# Minibinder variants against peptidyl-prolyl cis-trans isomerase

The target is a peptidyl-prolyl cis-trans isomerase.

Target sequence: MFATLHTTAGDIRIELYPNHAPTTVANFVGLAKGTKEWTDPATGAKRTDSLYAGTVFHRVIEGFMIQGGDPLGTGRGGPGYNFDDEIHPELGFSEPYLLAMANAGKRLDPVTGKVGGTNGSQFFISVAPTTWLNGKHTIFGKVADDASRAVVDAIATSPTRPGDRPVQDVVIESVEIED

Starting binder sequence: QPNIDFNMPPKQKKIRRDRLRREVADLEERIAEYEREARELENSGGAEKYREAIEVVREEVEDREYIIDMAR

This is the structural model for those sequences.
Amino acid sequence: MFATLHTTAGDIRIELYPNHAPTTVANFVGLAKGTKEWTDPATGAKRTDSLYAGTVFHRVIEGFMIQGGDPLGTGRGGPGYNFDDEIHPELGFSEPYLLAMANAGKRLDPVTGKVGGTNGSQFFISVAPTTWLNGKHTIFGKVADDASRAVVDAIATSPTRPGDRPVQDVVIESVEIED
Amino acid sequence: QPNIDFNMPPKQKKIRRDRLRREVADLEERIAEYEREARELENSGGAEKYREAIEVVREEVEDREYIIDMAR
């Protein structure tokens, strides 16, 4: 299973890990295809179109990672729901160019009284080993080829403003899924 | 197994430290929020879920502070 991010900086082809992170991959694919309902954080409206189309890499850090998948484009948004981490013992951040979920640690749901993960829509792609993230972020894919790794590197080294936002937006124009 | 890379380049060590400190600050604010909620609910019930959540979030703070200390 593969996803291709068609970006203004070029294409990023990613191998997904549906056997290691089935819930996370299903969420990502559903939001990418527009087959999973989400709540637009800007308007409160329920939507069923692609969440990722038109989003940006809002935070990039040279030597670390590129982060995107926020419908607000700020880092403060998500799809209107949270879900738990899927930590697989075979996966760790010892290699670069992994696709992983961004999150804010554990949070209480005051309605259910349960403490759970804060995965939503935001993800990052690493550009270096980031082993201090082991056990804290769901790994659900890897960049599939050298051409795609070069695109990720170009995004990660782009000029940024304070807050690590690229001076020139890098837009995810569409996401293509291959079974 | 420790999630610490002792041979990491200095620039990347700084990135790690800065990110972990920011995460600790956010988690400590979450604990403070839950402490306020638990105090407000002390005599009306419902405080226990916040006390349990504080313990979970404290473990996340302690794990990050351990990594910060080992990365010195």
């Amino acid at each position: 299973m593969f996803a291709t991010l068609h970006t203004t900086a070029g294409d990023i082809r990613i191998e997904l890990y549906p056997n290691h992170a089935p819930t996370t991959v299903a969420n990502f694919v559903g939001l990418a295809k527009g087959t999973k309902e989400w709540t637009d954080p800007a308007t409160g409206a329920k939507r069923t179109d692609s969440l990722y189309a038109g989003t940006v890499f809002h935070r990039v850090i040279e030597g670390f990672m590129i982060q995107g998948g926020d419908p607000l484009g700020t880092g403060r948004g998500g799809p209107g729901y949270n879900f738990d981490d899927e930590i697989h013992p075979e996966l760790g951040f010892s290699e670069p160019y992994l696709l992983a979920m961004a999150n804010a640690g554990k949070r209480l749901d005051p309605v259910t009284g349960k403490v759970g993960g804060t995965n939503g829509s935001q993800f990052f792609i690493s550009v270096a080993p980031t082993t201090w993230l082991n056990g804290k972020h769901t790994i659900f894919g890897k960049v599939a080829d050298d051409a795609s790794r070069a695109v990720v590197d170009a995004i990660a080294t782009s000029p940024t403003r304070p807050g690590d936002r690229p001076v020139q937006d890098v837009v995810i124009e569409s996401v293509e899924i291959e079974d | 197994q420790p999630n610490i890379d002792f041979n990491m380049p200095p620039k990347q060590k700084k990135i790690r430290r800065d990110r972990l400190r920011r995460e600790v600050a956010d988690l400590e604010e979450r604990i403070a929020e839950y402490e306020r909620e638990a105090r407000e609910l002390e005599n009306s019930g419902g405080a226990e879920k916040y006390r349990e959540a504080i313990e979970v979030v404290r473990e996340e703070v302690e794990d990050r502070e351990y990594i910060i200390d080992m990365a010195r």

All structures and binding outcomes described here are computed predictions, and none has been measured.

Design 1. The I15F change, in the binder's first helix, seems to hurt predicted binding badly relative to the starting design, which remains the incumbent. Binder I15 rests against target I61 and F64, while the phenylalanine variant cannot be placed on the target with confidence. Both side chains are hydrophobic, so shape is the likelier problem: a rigid ring may not fit where the smaller, branched isoleucine does.

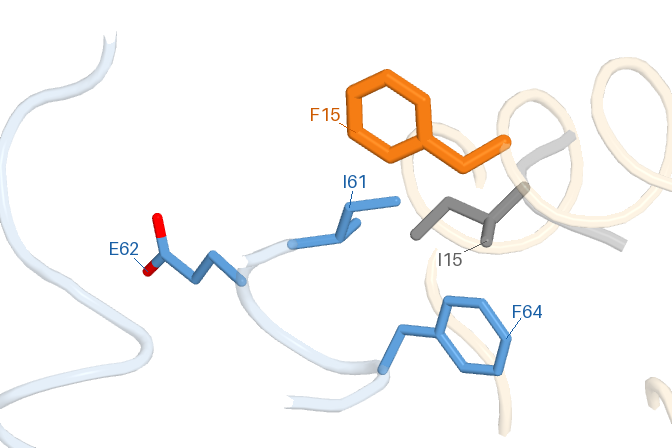
I15F beside target I61, E62 and F64, with the old side chain in gray, the new one in orange and the target's residues in blue. These views use one predicted model apiece and draw its polar contacts as dashes; a bond that most other predictions lack is treated as absent in the text.

Design 2. V56T, in the binder's second helix, seems to diminish modelled affinity sharply, and valine stays. In the incumbent, V56 lies against target K106 and V115; the variant has no reliable bound structure. Threonine has nearly the same shape but carries a hydroxyl in place of a methyl group. That suggests the spot is nonpolar, and that a hydroxyl would give up water there without finding a new partner.

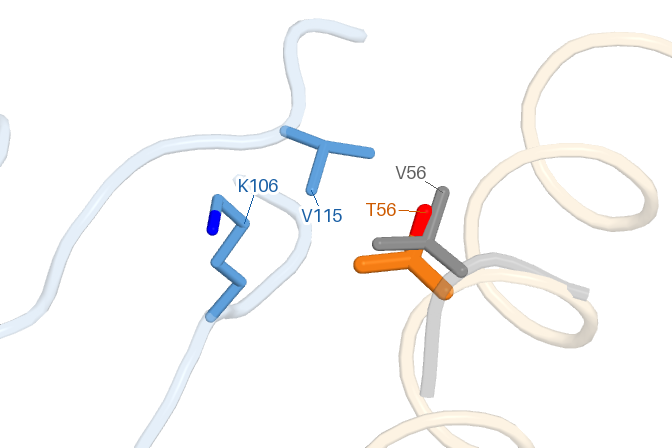
V56T shown with target K106 and V115.

Design 3. Variant Q12Y, in the binder's first helix, is predicted to be affinity-lowering and is set aside. Binder Q12 hydrogen-bonds to the backbone of target G63. How the tyrosine variant docks is uncertain, but a stiff ring with a hydroxyl at its far end probably cannot put a donor where the flexible glutamine puts its amide.

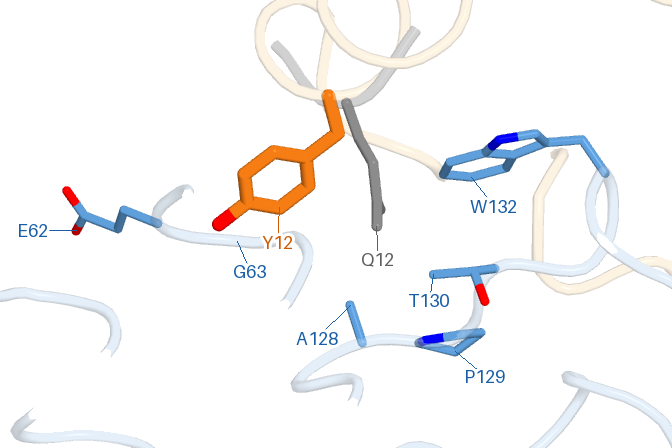
Q12Y among target E62, G63, A128, P129, T130 and W132.

Design 4. The K49E variant, altered in the binder's second helix, is expected to bind the target far less tightly than the incumbent, so it is not kept. Binder K49 lies along target L108 and G113 and hydrogen-bonds to the backbone of target P110. No dependable arrangement emerges with glutamate. It is shorter, oppositely charged and unable to donate to a backbone carbonyl, so it plausibly gives up both the reach and the bond.

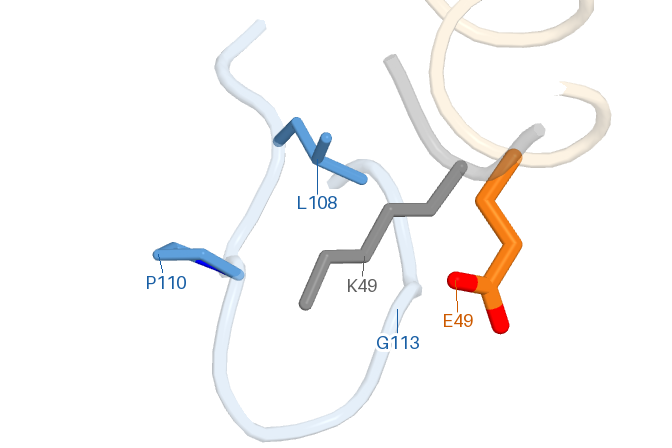
K49E next to target L108, P110 and G113.

Design 5. The predicted effect on affinity of Y34Q, in the binder's first helix, is strongly detrimental, and the incumbent stands. Binder Y34 both presses against target L108 and hydrogen-bonds to its backbone. The variant's position on the target is unresolved. Glutamine can still form hydrogen bonds, so the loss may reflect its shorter reach and the lack of an aromatic face to set against the leucine.

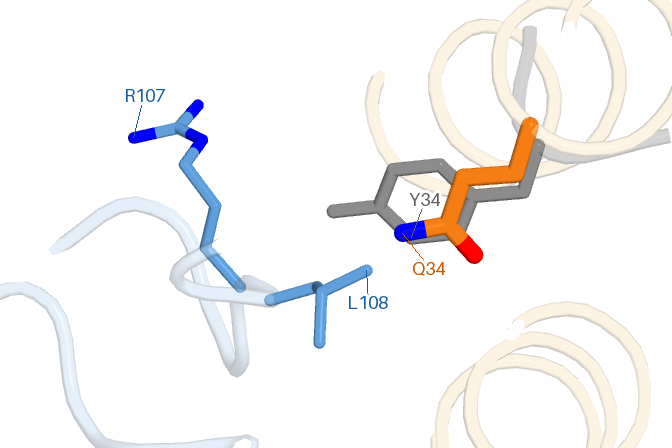
Y34Q laid onto the incumbent's pose, with target R107 and L108.

Design 6. K49Y, in the binder's second helix, is worth a look because it greatly impairs computed binding; lysine is retained. Tyrosine might in principle cover target L108 as lysine does, but the variant yields no trustworthy complex. With both an acidic and an aromatic replacement faring poorly, charge reversal cannot be the whole explanation. A slender, flexible chain that delivers a donor to the backbone of target P110 appears to suit this position.

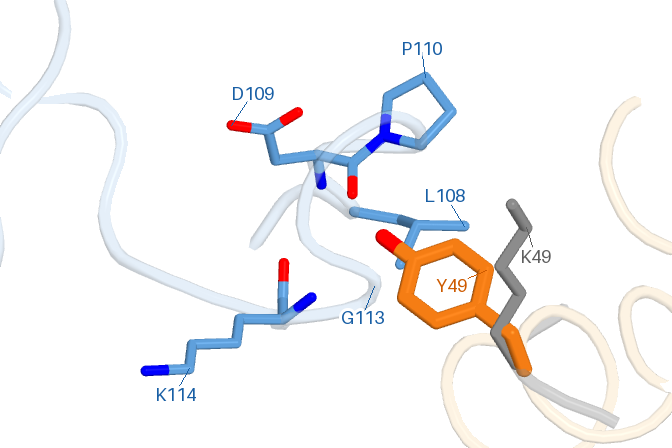
K49Y superimposed on the incumbent's pose, near target L108, D109, P110, G113 and K114.

Design 7. The R30G change, in the binder's first helix, seems to hurt predicted binding severely and is dropped. Binder R30 hydrogen-bonds to the backbone of target A104 and K106, although it also sits near the positive charge of target R107. Glycine removes that possible repulsion, yet the variant has no well-defined placement. The backbone bonds probably outweigh the charge penalty, and glycine may also loosen the helix; this replacement cannot separate those effects.

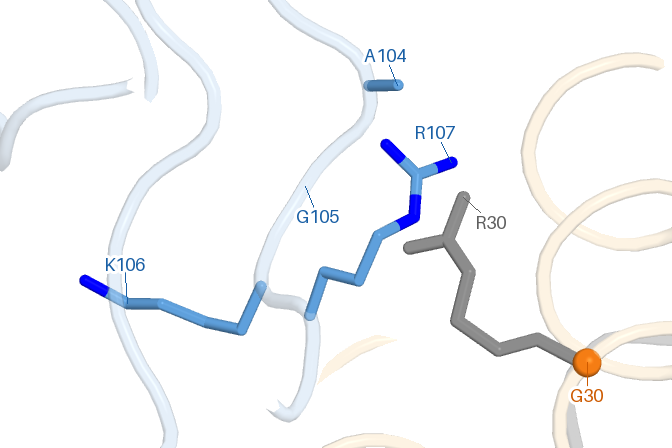
R30G laid onto the incumbent's pose, alongside target A104, G105, K106 and R107.

Design 8. I67F, in the binder's second helix, seems to diminish computed affinity, so isoleucine stays. Binder I67 only grazes target W132 and K136, whereas F67 settles against W132. Elsewhere, however, binder N3 loses its main-chain hydrogen bond with target W132 and its contact with target N134. The new ring may disturb the binder's N-terminal loop without offering enough in return.

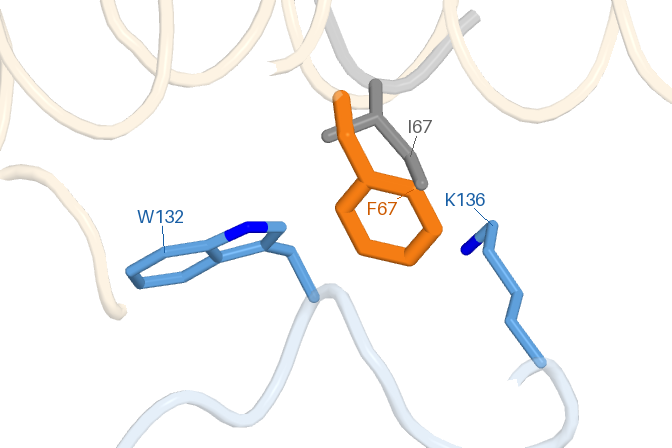
I67F shown with target W132 and K136.

Design 9. Variant Y34W, in the binder's first helix, is modelled as strongly affinity-lowering and is not carried forward. The incumbent's tyrosine meets target L108 with both its ring and a hydrogen bond to the backbone. Tryptophan is larger and holds its donor in a different place, so it may fail to make that bond, which this incumbent may be unable to spare. The variant's docking is too uncertain to confirm this.

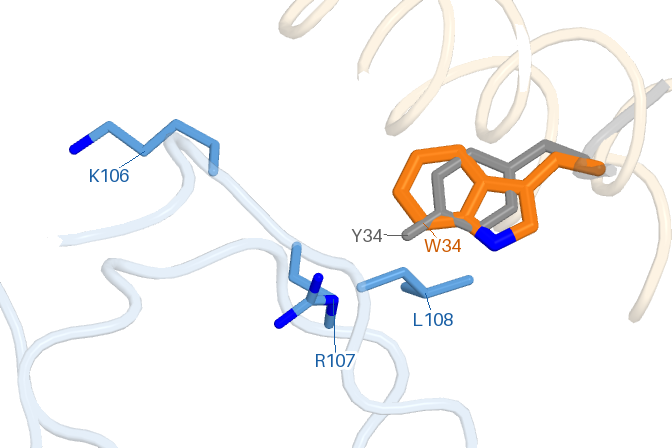
Y34W superimposed on the incumbent's pose, with target K106, R107 and L108.

Design 10. The R16D variant, altered in the binder's first helix, is predicted to bind much less tightly than the incumbent, which is unchanged. Binder R16 leans on target W132, and no credible bound arrangement is found with aspartate. A short side chain with its negative charge close to the backbone is probably a poor neighbour for the indole ring. Aspartate is also unfavorable within a helix, which could add to the loss.

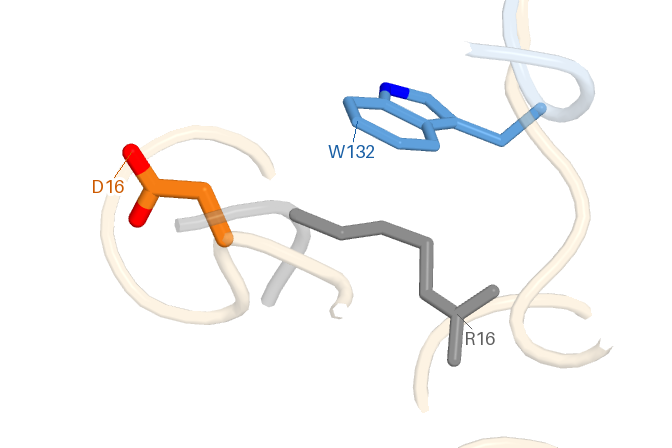
R16D laid onto the incumbent's pose, beside target W132.

Design 11. The expected effect on affinity of R16K, at the same binder position, is strongly detrimental, and the incumbent holds. Arginine's contact with target W132 gives way to a complex that cannot be modelled with confidence. Lysine preserves the positive charge, so charge alone does not satisfy this position. Its compact, strongly hydrated amine may be awkward beside the ring, but the contacts do not explain so large a loss.

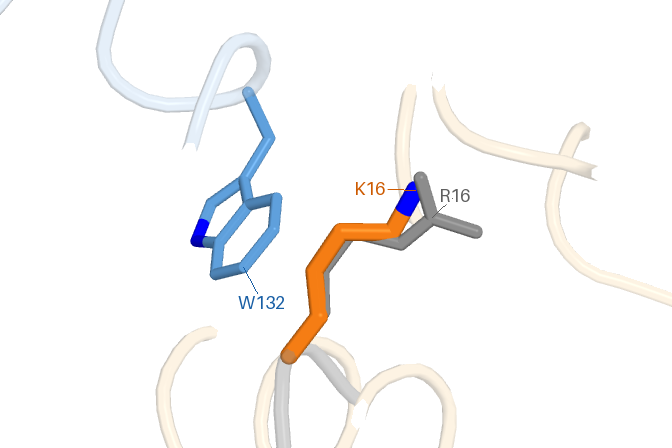
R16K next to target W132.

Design 12. I4Y, in the binder's N-terminal loop, is worth a look because it greatly improves predicted binding; this design becomes the incumbent. Binder I4 hardly reaches target T131, whereas Y4 lies against target T131 and W132 and hydrogen-bonds to target K136. Binder D5 also gains a backbone hydrogen bond to target T131, while binder N3 loses its main-chain bond with target W132 and its contact with N134. Tyrosine appears to reseat the loop, with a ring for the tryptophan and a hydroxyl for the lysine. I67F causes the same losses at binder N3, so they seem affordable when enough is gained nearby.

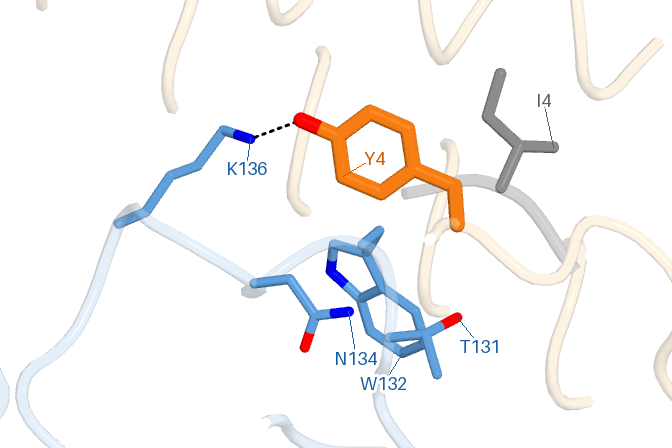
I4Y among target T131, W132, N134 and K136.

Design 13. The R19F change, in the binder's first helix, seems to help modelled binding, and it joins I4Y in the incumbent. Binder R19 touches target F64 but brings its positive charge close to target R59. F19 keeps the contact with target F64 and extends to W132 and L133. The gain plausibly comes from both relieving the repulsion and filling a hydrophobic patch with an aromatic ring, although the share due to each is unknown.

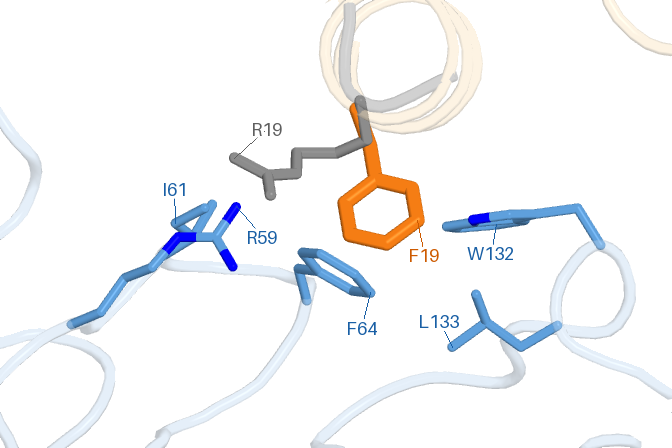
R19F shown with target R59, I61, F64, W132 and L133.

Design 14. R16A, in the binder's first helix, seems to enhance predicted affinity and is carried forward with I4Y and R19F. A16 still touches target W132, as arginine does, and binder F19 now also rests against target R59. A methyl group appears to be enough here, and a small, uncharged, helix-favoring residue may let its neighbours settle more closely. Aspartate and lysine are tested only in a binder lacking Y4 and F19, so the contrast with them may reflect the surroundings as well as the side chain.

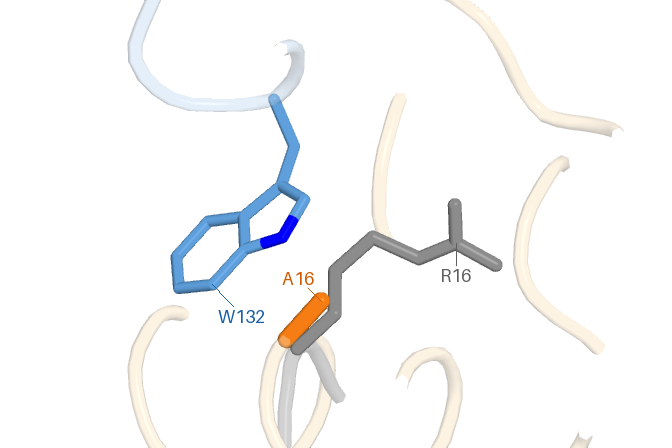
R16A beside target W132.

Design 15. Variant Y34W, now made in the first helix of the binder carrying Y4, A16 and F19, is computed to be roughly affinity-preserving, and the incumbent keeps its tyrosine. W34 lies against target R107 and L108 but lacks tyrosine's hydrogen bond to the L108 backbone. Binder I15 gains a contact with target W132, while binder E60 loses its contact with target G105. The same replacement is very costly in design 9. A stronger predicted hold around target W132 may now let the binder tolerate the change, so a replacement's outcome should be read together with the sequence that carries it.

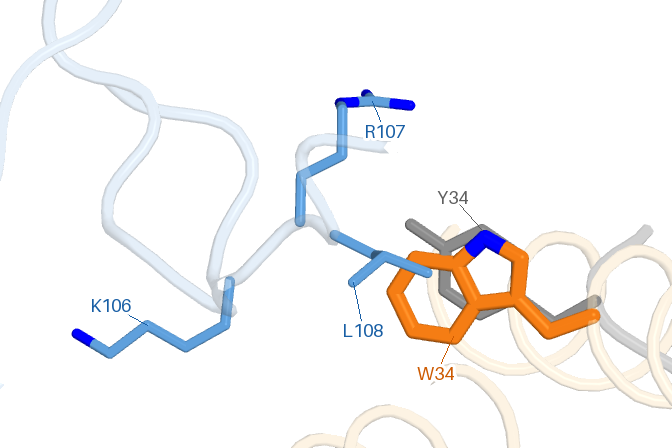
Y34W shown with target K106, R107 and L108.

The best design overall is design 14, which combines I4Y, R16A and R19F. Its interface is modelled with confidence, and it is predicted to bind far better than the starting design.

Final binder sequence: QPNYDFNMPPKQKKIARDFLRREVADLEERIAEYEREARELENSGGAEKYREAIEVVREEVEDREYIIDMAR

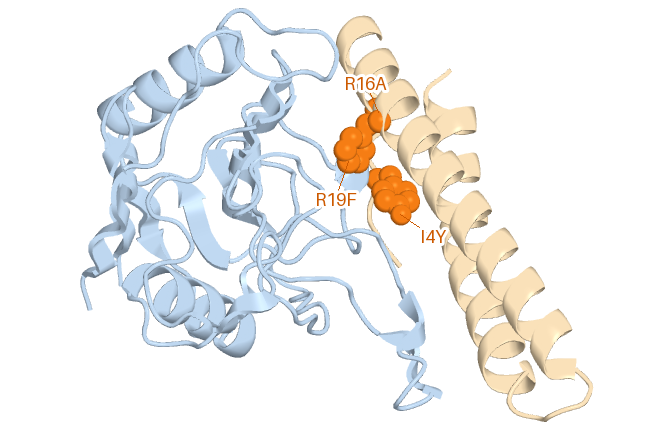
The whole final complex, with the target in pale blue, the binder in pale orange and the side chains of I4Y, R16A and R19F as orange spheres.

The predictions favor a binder that holds two regions of this target. The first, around target F64, W132 and L133, prefers mostly uncharged side chains of well-matched size. Binder position 4 does best with tyrosine, which covers target W132 and bonds to target K136. Position 19 favors a hydrophobic ring over a positive charge beside target R59, and with those aromatics present, position 16 favors alanine. Binder I15 against target F64 and binder Q12 at the backbone of target G63 are best retained. Binder M8 and L20 also touch target W132, and binder D63 forms a salt bridge with target K136, but no replacement tests their importance.

The second region, from target A104 to V115, offers backbone groups for hydrogen bonding alongside nonpolar surface. Here the predictions favor long donors on the binder, R30 and K49, together with an aromatic residue at position 34 against target L108 and a small nonpolar valine at position 56. Tyrosine is the safer choice at 34, since tryptophan is tolerated only in the improved binder.

On the evidence of the starting binder, the predictions disfavor bulky rings at positions 12, 15, 49 and 67, acidic residues at 16 and 49, lysine at 16, glycine at 30, glutamine at 34 and a hydroxyl at 56. They favor adding aromatic surface at binder positions 4 and 19 while preserving the side chains that hydrogen-bond to the target's backbone.